# A nanobody loop against PqqD

A lysine on a strand of PqqD from Methylacidiphilum caldifontis meets the starting nanobody with both its backbone and its charged side chain. Beside that strand lies a helical surface, and the nanobody's CDR3 loop spans the two. All structures and outcomes here come from computational prediction, not measurement, and real binding may differ.

Target sequence: MDVEMVNRVEIPDWICYERIDNEIIMVDPTTWQYYKLDNYGAVLWEKLVALKGDVKALKNWVFEHFEADPQQMGKDIDLFIQRLVENGILVKPEVEKNPSFQG

Starting nanobody: QVQLQESGGGLVQSGGSLRLSCAASRNVPKLNDMGWYRQAPGNQRELVASIDDGGNTEYVDSVKGRFTISRDIAENTVYLQMNSLNPEDTAVYYCKGVKKYIGGEKIYWGKGTQVTVSS

The predicted pose of the binder on its target:
């Protein structure tokens, strides 16, 4: 399974979600697919929303607040993001063909 | 779009048997947990039986000894053998599947199949 690294994502306005206790229930109304985020996923989601989709900042925040192997935690976050992108909950931003800075 | 397809429901007399099947579409990943829920008119949807990816099963008390859940992991399919049916088993039976991911899970529901047990 190939894990695609992204530094930023977009959070679509059309995703319906609601926090219930420590979990988040999500529905994509265009597909009527259902997602449930557990406590860990809900924390990641809400922080990602607060960071306006900045995945690099999300990873830095997680590394500062959790005692775990940073490489493994980074991979876990990438998988989390990739699954949400694959399911249309997150959207990758438009990639400029010739950016003015090194990626 | 239907990702889980139930079959095997119908009309049966009290004391009879039915076998429900639920197959996931080709595009559904191999599910971690699968199960059956039912809903009778005026009631909330309730768990009937579930089976996890380790083969552990759970049943609601009212069906223990009468119903048996099983699965074919390779075919991404779950079954419910329903014996000694009585009219209180009458309900729409829904297949549920769960795919677990880091941070969450995707929940799949079937459209349901009617089971009617006549006295």
């Amino acid at each position: 399974m190939d894990v695609e690294m992204v530094n930023r994502v977009e959070i679509p306005d059309w995703i319906c979600y609601e926090r219930i206790d420590n979990e988040i229930i999500m529905v994509d109304p265009t597909t009527w697919q259902y997602y449930k985020l557990d406590n860990y996923g809900a924390v990641l989601w809400e922080k990602l929303v607060a960071l306006k989709g900045d995945v690099k900042a999300l990873k830095n925040w997680v590394f500062e607040h959790f005692e775990a192997d940073p490489q493994q935690m980074g991979k876990d976050i990438d998988l989390f993001i990739q699954r949400l992108v694959e399911n249309g909950i997150l959207v990758k931003p438009e990639v400029e063909k010739n950016p003015s800075f090194q990626g | 779009q239907v990702q889980l397809q139930e079959s095997g429901g119908g009309l049966v007399q009290s004391g009879g048997s039915l076998r429900l099947s639920c197959a996931a579409s080709r595009n559904v990943p191999k599910l971690n947990d699968m199960g059956w829920y039912r809903q009778a008119p005026g009631n909330q949807r309730e768990l009937v039986a579930s089976i996890d990816d380790g083969g552990n099963t759970e049943y609601v008390d009212s069906v223990k000894g009468r119903f048996t859940i099983s699965r074919d992991i390779a075919e991404n399919t779950v079954y419910l053998q329903m014996n000694s049916l009585n009219p209180e088993d009458t309900a729409v039976y829904y297949c549920k599947g769960v795919k677990k991911y880091i941070g969450g899970e995707k929940i799949y529901w079937g459209k349901g199949t009617q089971v009617t047990v006549s006295s």

Numbering is sequential along each chain, not an antibody scheme. Gln3 and positions 101 to 108 belong to the nanobody, and every other residue named belongs to the target.

At the start, Gly103, Glu105 and Ile107 form backbone hydrogen bonds with Asp38, Lys36 and Tyr34, respectively, like a strand pairing with a sheet. Lys36, the lysine above, also forms a salt bridge with Glu105. Each round mutates the running best, initially the starting nanobody, and is compared with it.

## The loop between strand and helices

Round 1 tries Gly103Leu, which is predicted to diminish binding sharply. The glycine's backbone bonds to Asp38 in a target loop, but with leucine the model cannot place the nanobody reliably. Leucine's branched shape may fit poorly here, though no dependable structure shows why.

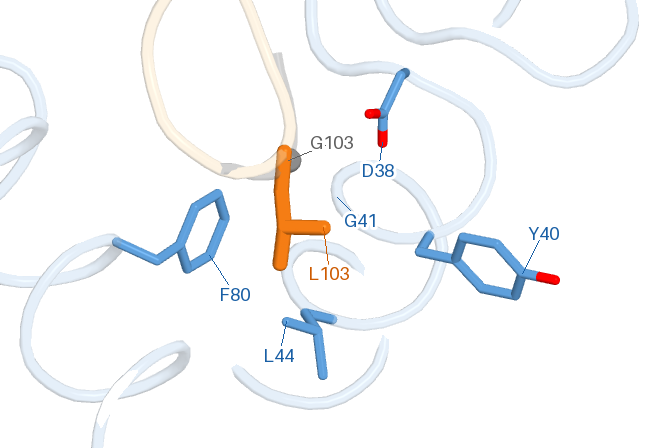
Gly103Leu near target Asp38, Tyr40 and Phe80, with the old side chain gray, the new one orange and target residues blue. Each close-up shows one of several predicted models, with close polar atoms joined by dashes; a bond that most other predictions lack is treated as absent in the text.

In round 2, Ile102Asn with Lys106Asn is strongly disfavored by the calculation. Ile102 rests against Tyr40 and Asp76, while Lys106 lies along Tyr35 and hydrogen-bonds to Gln33 and Asn87. Short, polar asparagines may replace neither the hydrophobic surface nor the reach, and no convincing complex forms.

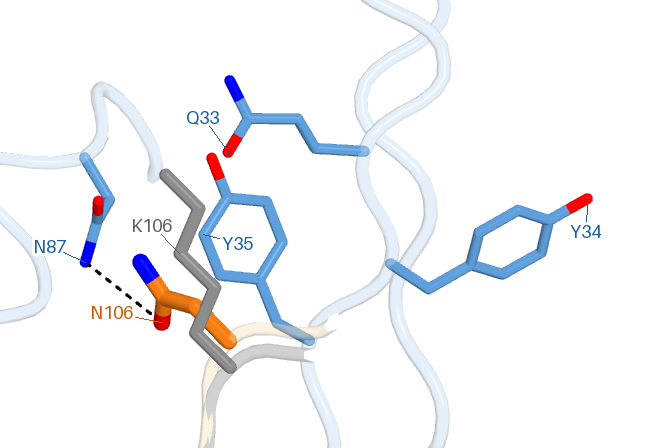
Lys106Asn beside target Gln33, Tyr35 and Asn87.

Round 3 combines Tyr101Glu and Gly104Ala, and the calculation favors the pair. Position 101 gives up Tyr35 but stays against Arg83, whose positive charge should suit glutamate. Gly104 only grazes the target, whereas alanine's methyl group reaches Leu37. Ile107 also gains a backbone hydrogen bond to Gln33, and Ile102 leaves Tyr40. Neither mutation can be credited alone, and both enter the running best.

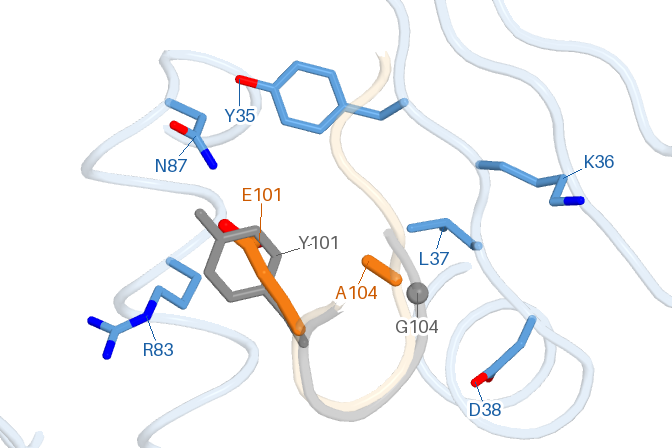
Tyr101Glu and Gly104Ala with target Tyr35, Leu37 and Arg83.

Ile102Gln and Ile107Glu, in round 4, are predicted to diminish binding greatly. Ile102 now leans on helical Asp76 and Leu79, and Ile107 lies against Tyr34 on the strand. The mutant has no trustworthy placement, perhaps because both hydrophobic contacts turn polar at once.

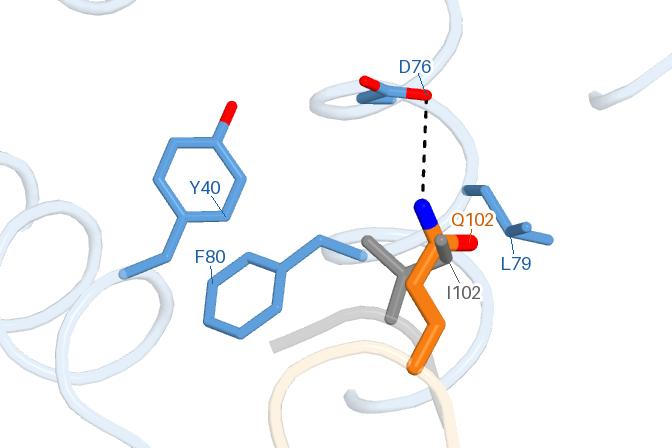
Ile102Gln near target Asp76, Leu79 and Phe80.

## The strand edge and its neighbors

Round 5 makes Lys106Ile, which the calculation disfavors. Lysine touches Gln33, Tyr35 and Asn87 and hydrogen-bonds to Asn87, while isoleucine keeps only Tyr35. A shorter side chain without a polar tip seems unable to span this patch, and a new salt bridge from Glu101 to Arg83 does not compensate.

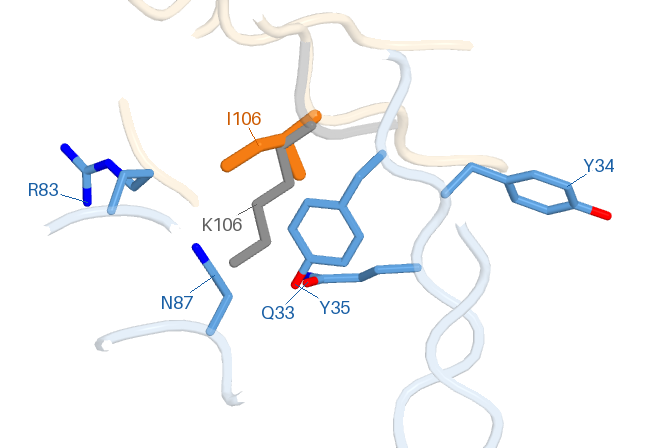
Lys106Ile among target Gln33, Tyr35 and Asn87.

A large drop in predicted binding follows Ile102Thr with Glu105Gly in round 6, and the binding mode becomes uncertain. Threonine offers Leu79 less hydrophobic surface than isoleucine. Glycine removes the salt bridge to Lys36 and may loosen the paired backbone. Either change could be responsible.

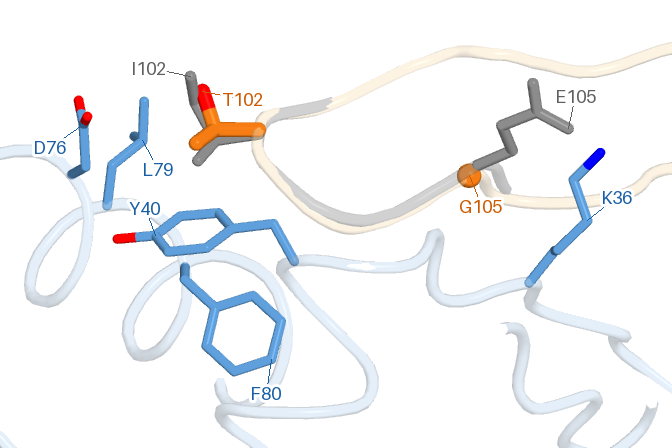
Glu105Gly and Ile102Thr with target Lys36, Asp76 and Leu79.

Round 7 pairs Ile107Leu with Tyr108Ala and is heavily disfavored by the calculation. Ile107 bonds through its backbone to Gln33 and Tyr34, while Tyr108 merely brushes Gln33. The mutant cannot be placed with confidence, which these contacts do not readily explain. Isoleucine's preference for strand conformations, or support that Tyr108 gives the loop, may matter.

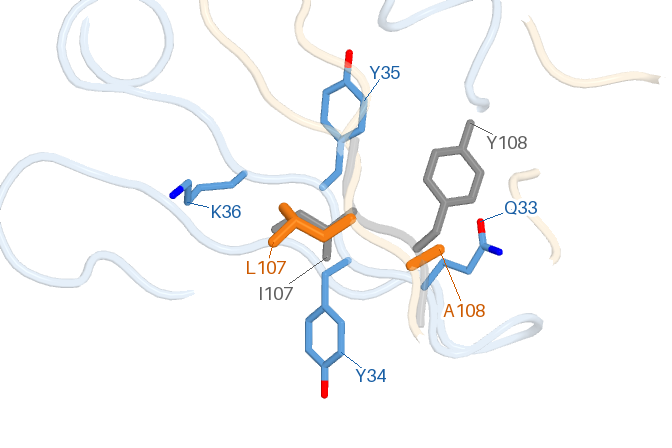
Ile107Leu and Tyr108Ala along target Gln33 to Lys36.

In round 8, Ala104Ser and Tyr108Asn are predicted to diminish binding. Serine loses alanine's packing on Leu37, as might be expected of a hydroxyl beside a hydrophobic residue. Asn108 gains a hydrogen bond to Gln33, Glu101 bridges to Arg83 and Ile102 regains Tyr40, but these gains are not enough. The effects of the two mutations cannot be separated.

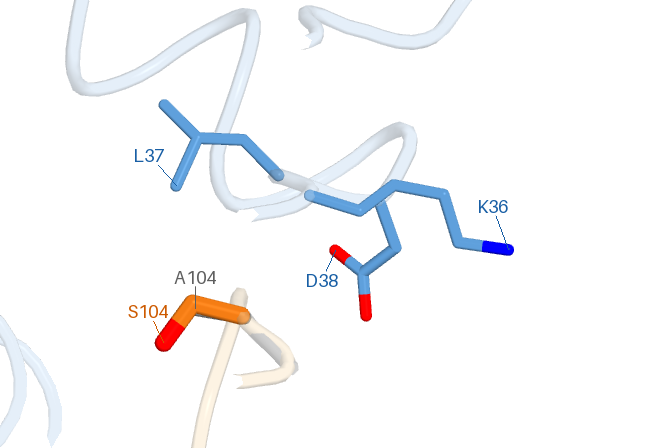
Ala104Ser beside target Lys36, Leu37 and Asp38.

Lys106His, the mutation of round 9, is disfavored by the calculation. Histidine touches the same residues as lysine but hydrogen-bonds to Gln33 and Tyr35 instead of Asn87. Ile107 loses its bond to Gln33, which framework Gln3 and Tyr108 now contact, and the Glu101 salt bridge appears again. The lost bonds may be worth more than the added contacts.

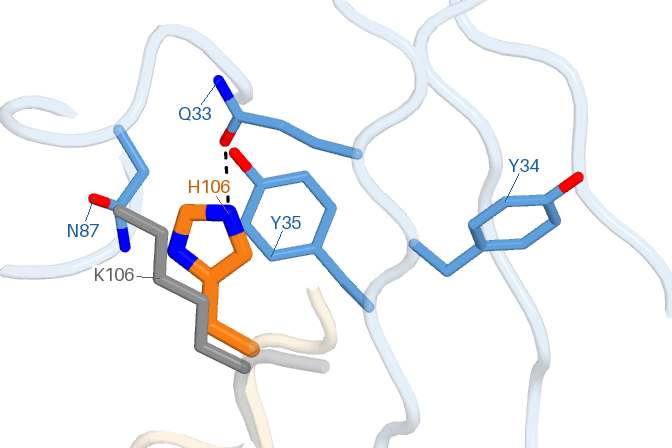
Lys106His with target Gln33, Tyr35 and Asn87.

Round 10 brings Glu105Phe and Tyr108Asn, predicted to diminish binding severely. Phenylalanine cannot replace glutamate's charge pairing with Lys36, and the model settles on no clear complex. Tyr108Asn is also present in the milder loss of round 8, so suspicion falls on position 105, without proof.

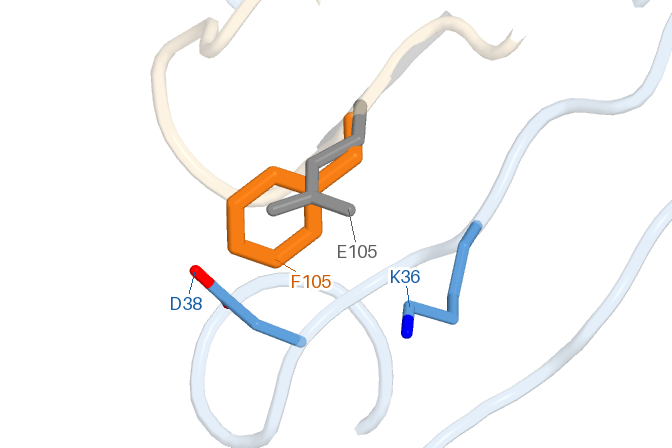
Glu105Phe near target Lys36 and Asp38.

The calculation disfavors Lys106Tyr in round 11. The ring lies against Tyr35 and Asn87 but loses the Gln33 contact and the Asn87 hydrogen bond, while Glu101 bridges to Arg83 and Ile102 touches Tyr40. Isoleucine, histidine and tyrosine all lack that bond to Asn87, suggesting that lysine's long, flexible reach and polar tip matter.

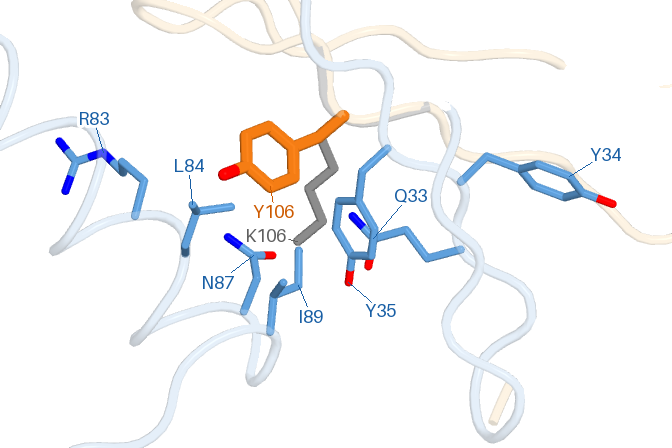
Lys106Tyr near target Gln33, Tyr35 and Asn87.

For round 12, Ile102Leu with Ile107Pro, predicted binding falls steeply and no dependable arrangement emerges. Leucine keeps position 102 hydrophobic but changes its shape against Asp76 and Leu79. Proline lacks a backbone NH, so it probably disrupts the pairing with Tyr34.

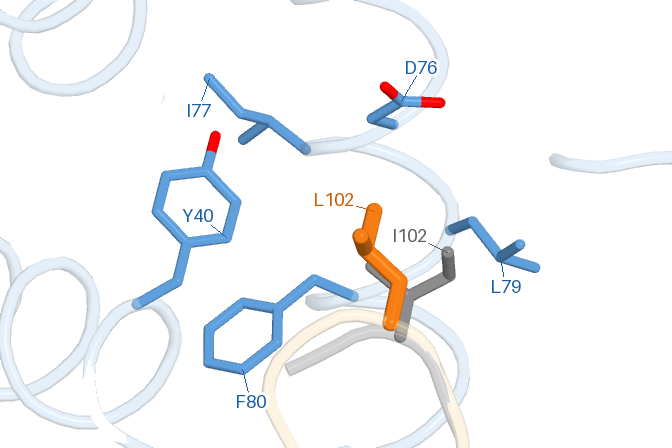
Ile102Leu beside target Asp76, Leu79 and Phe80.

## The helical face

Round 13 tests Gly103Phe, which is predicted to boost binding. The backbone bond to Asp38 stays, and the new ring nestles among helical Tyr40, Gly41, Leu44, Asp76 and Phe80. Ile102 also reaches Phe80, and Glu101 hydrogen-bonds to Asn87. Given the result with leucine, this largely hydrophobic pocket seems to want a flat aromatic ring, not just bulk. Phe103 joins the running best.

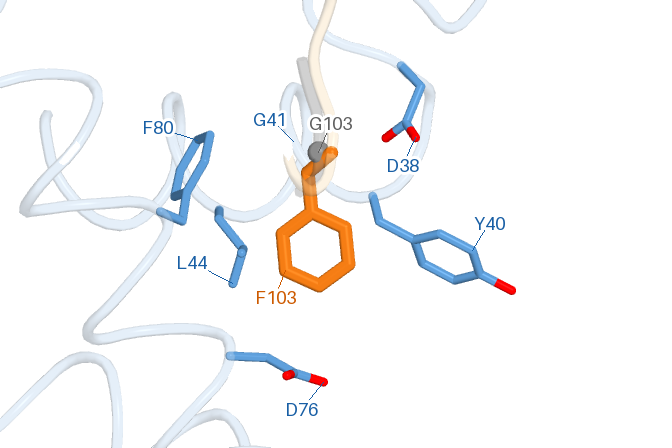
Gly103Phe among target Tyr40, Gly41, Leu44, Asp76 and Phe80.

Ile102Asn on its own, in round 14, is disfavored by the calculation. Isoleucine covers Asp76, Leu79 and Phe80, but asparagine retains only Leu79. A polar amide probably suits this surface less well than a hydrocarbon does.

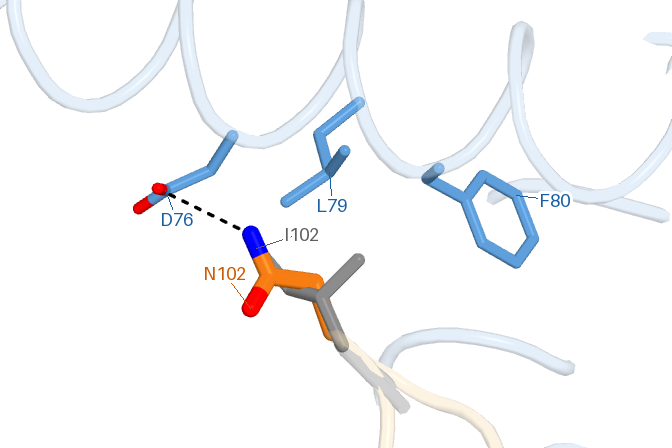
Ile102Asn against target Asp76, Leu79 and Phe80.

Round 15 joins Ile102Val to Ala104Phe and is favored by the calculation. Where alanine touches only Leu37, phenylalanine also reaches Tyr35, Phe80, Arg83 and Leu84, filling space between strand and helix. Valine keeps Asp76 and Leu79 but releases Phe80, and Glu101 trades its Asn87 bond for a salt bridge with Arg83. The ring is the likelier source of the gain, though it is not tested alone. Both mutations pass into the running best.

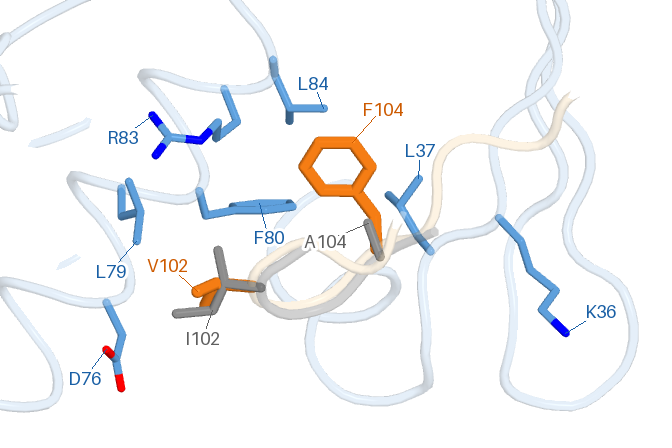
Ala104Phe and Ile102Val with target Leu37, Leu79, Phe80, Arg83 and Leu84.

In round 16, Phe103Tyr leaves predicted binding essentially unchanged. Tyrosine keeps the Asp38 backbone bond and the same pocket contacts, and its hydroxyl adds no hydrogen bond to the target. The ring appears to be what counts, and the running best keeps Phe103.

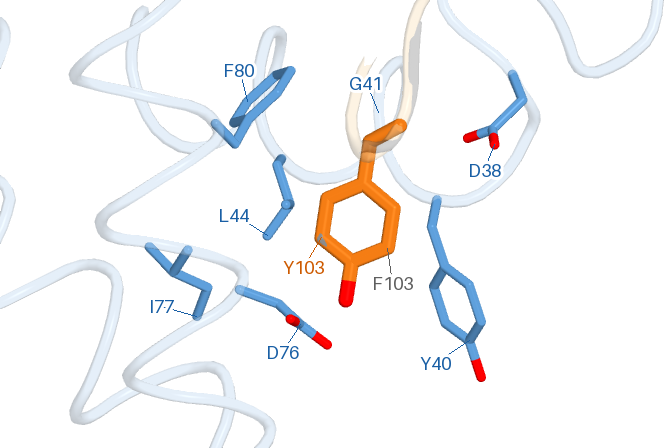
Phe103Tyr amid target Tyr40, Leu44, Asp76 and Phe80.

Phe103Ile with Glu105Thr, in round 17, is strongly disfavored by the calculation. The pair removes both the ring from the pocket and the charge facing Lys36, leaving no credible placement. This fits the earlier losses with a branched side chain at 103 or an uncharged one at 105, but isolates neither.

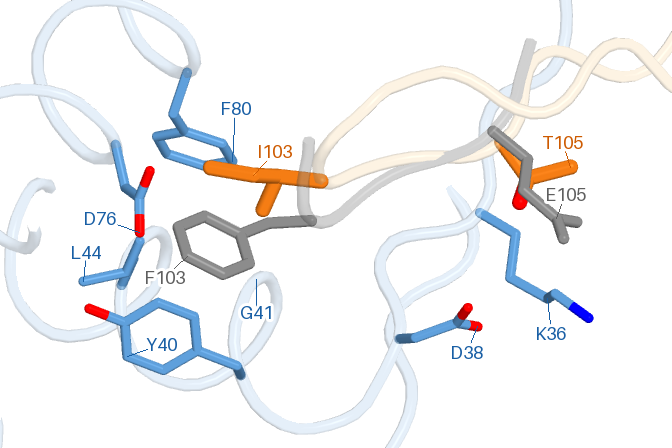
Phe103Ile and Glu105Thr near target Lys36, Tyr40 and Phe80.

## The backbone pairing and flanking charges

Round 18 makes Ile107Pro alone, and it is predicted to diminish binding greatly. Proline still touches Tyr34 and keeps the backbone bond to Gln33, and Glu105 gains packing on Lys36. However, the backbone pairing with Tyr34 is gone. Proline's missing NH and constrained backbone are the likely causes, and may also explain round 12.

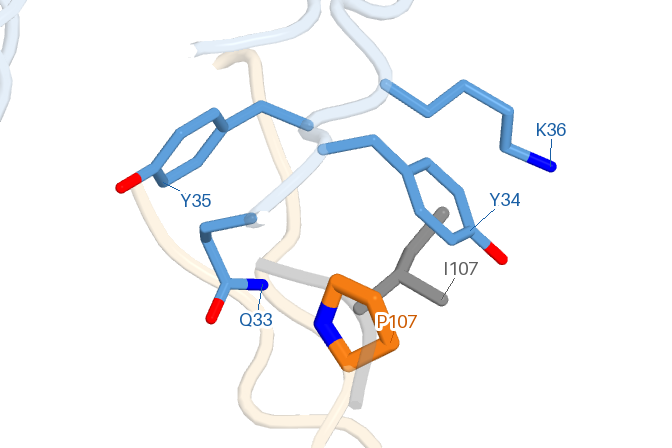
Ile107Pro along target Gln33, Tyr34, Tyr35 and Lys36.

In round 19, the calculation disfavors Glu101Gly with Glu105Asp. Glycine loses Arg83 and has no lasting contact with the target. Aspartate keeps the backbone bond to Lys36 but not the salt bridge, presumably because it is too short. New contacts from Phe104 to Asn87 and Ile89, and from Ile107 to Lys36, do not offset the changes. Which lost bridge costs more is unknown.

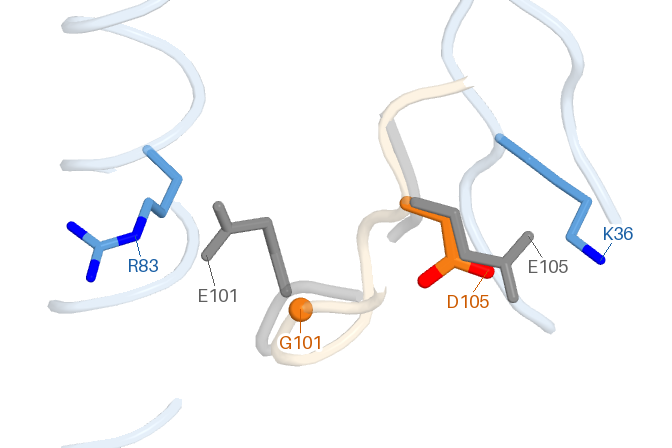
Glu105Asp and Glu101Gly with target Lys36 and Arg83.

## The whole interface

The best design overall comes from round 15 and carries Tyr101Glu, Ile102Val, Gly103Phe and Gly104Phe. It is predicted to bind far better than the start, with a confidently modelled interface in which framework Gln3 also hydrogen-bonds to Gln33.

Final nanobody: QVQLQESGGGLVQSGGSLRLSCAASRNVPKLNDMGWYRQAPGNQRELVASIDDGGNTEYVDSVKGRFTISRDIAENTVYLQMNSLNPEDTAVYYCKGVKKEVFFEKIYWGKGTQVTVSS

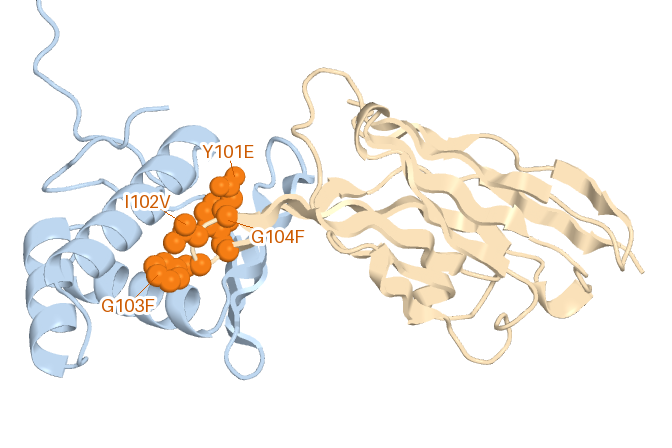
The final complex, with the target pale blue, the nanobody pale orange and side chains that differ from the start as orange spheres.

The predictions favor a loop that pairs its backbone with the target's strand and sets aromatic rings against the neighboring helices. Positions 103, 105 and 107 carry the pairing, with Asp38, Lys36 and Tyr34. Position 103 suits phenylalanine or tyrosine in the pocket by Leu44 and Phe80. Position 104 suits phenylalanine near Leu37 and Leu84, alongside a small hydrophobic residue such as valine at 102, against Leu79.

Around this core, the calculation prefers lysine at 106 to reach Asn87 and retains isoleucine at 107. It also supports glutamates at 101 and 105, facing Arg83 and Lys36, though that evidence comes only from paired mutations. The clearest things to avoid are proline at 107, leucine at 103, asparagine at 102, and isoleucine, histidine or tyrosine at 106. Shortening or neutralizing Glu105 also looks risky, since every design that does so is predicted to bind less well.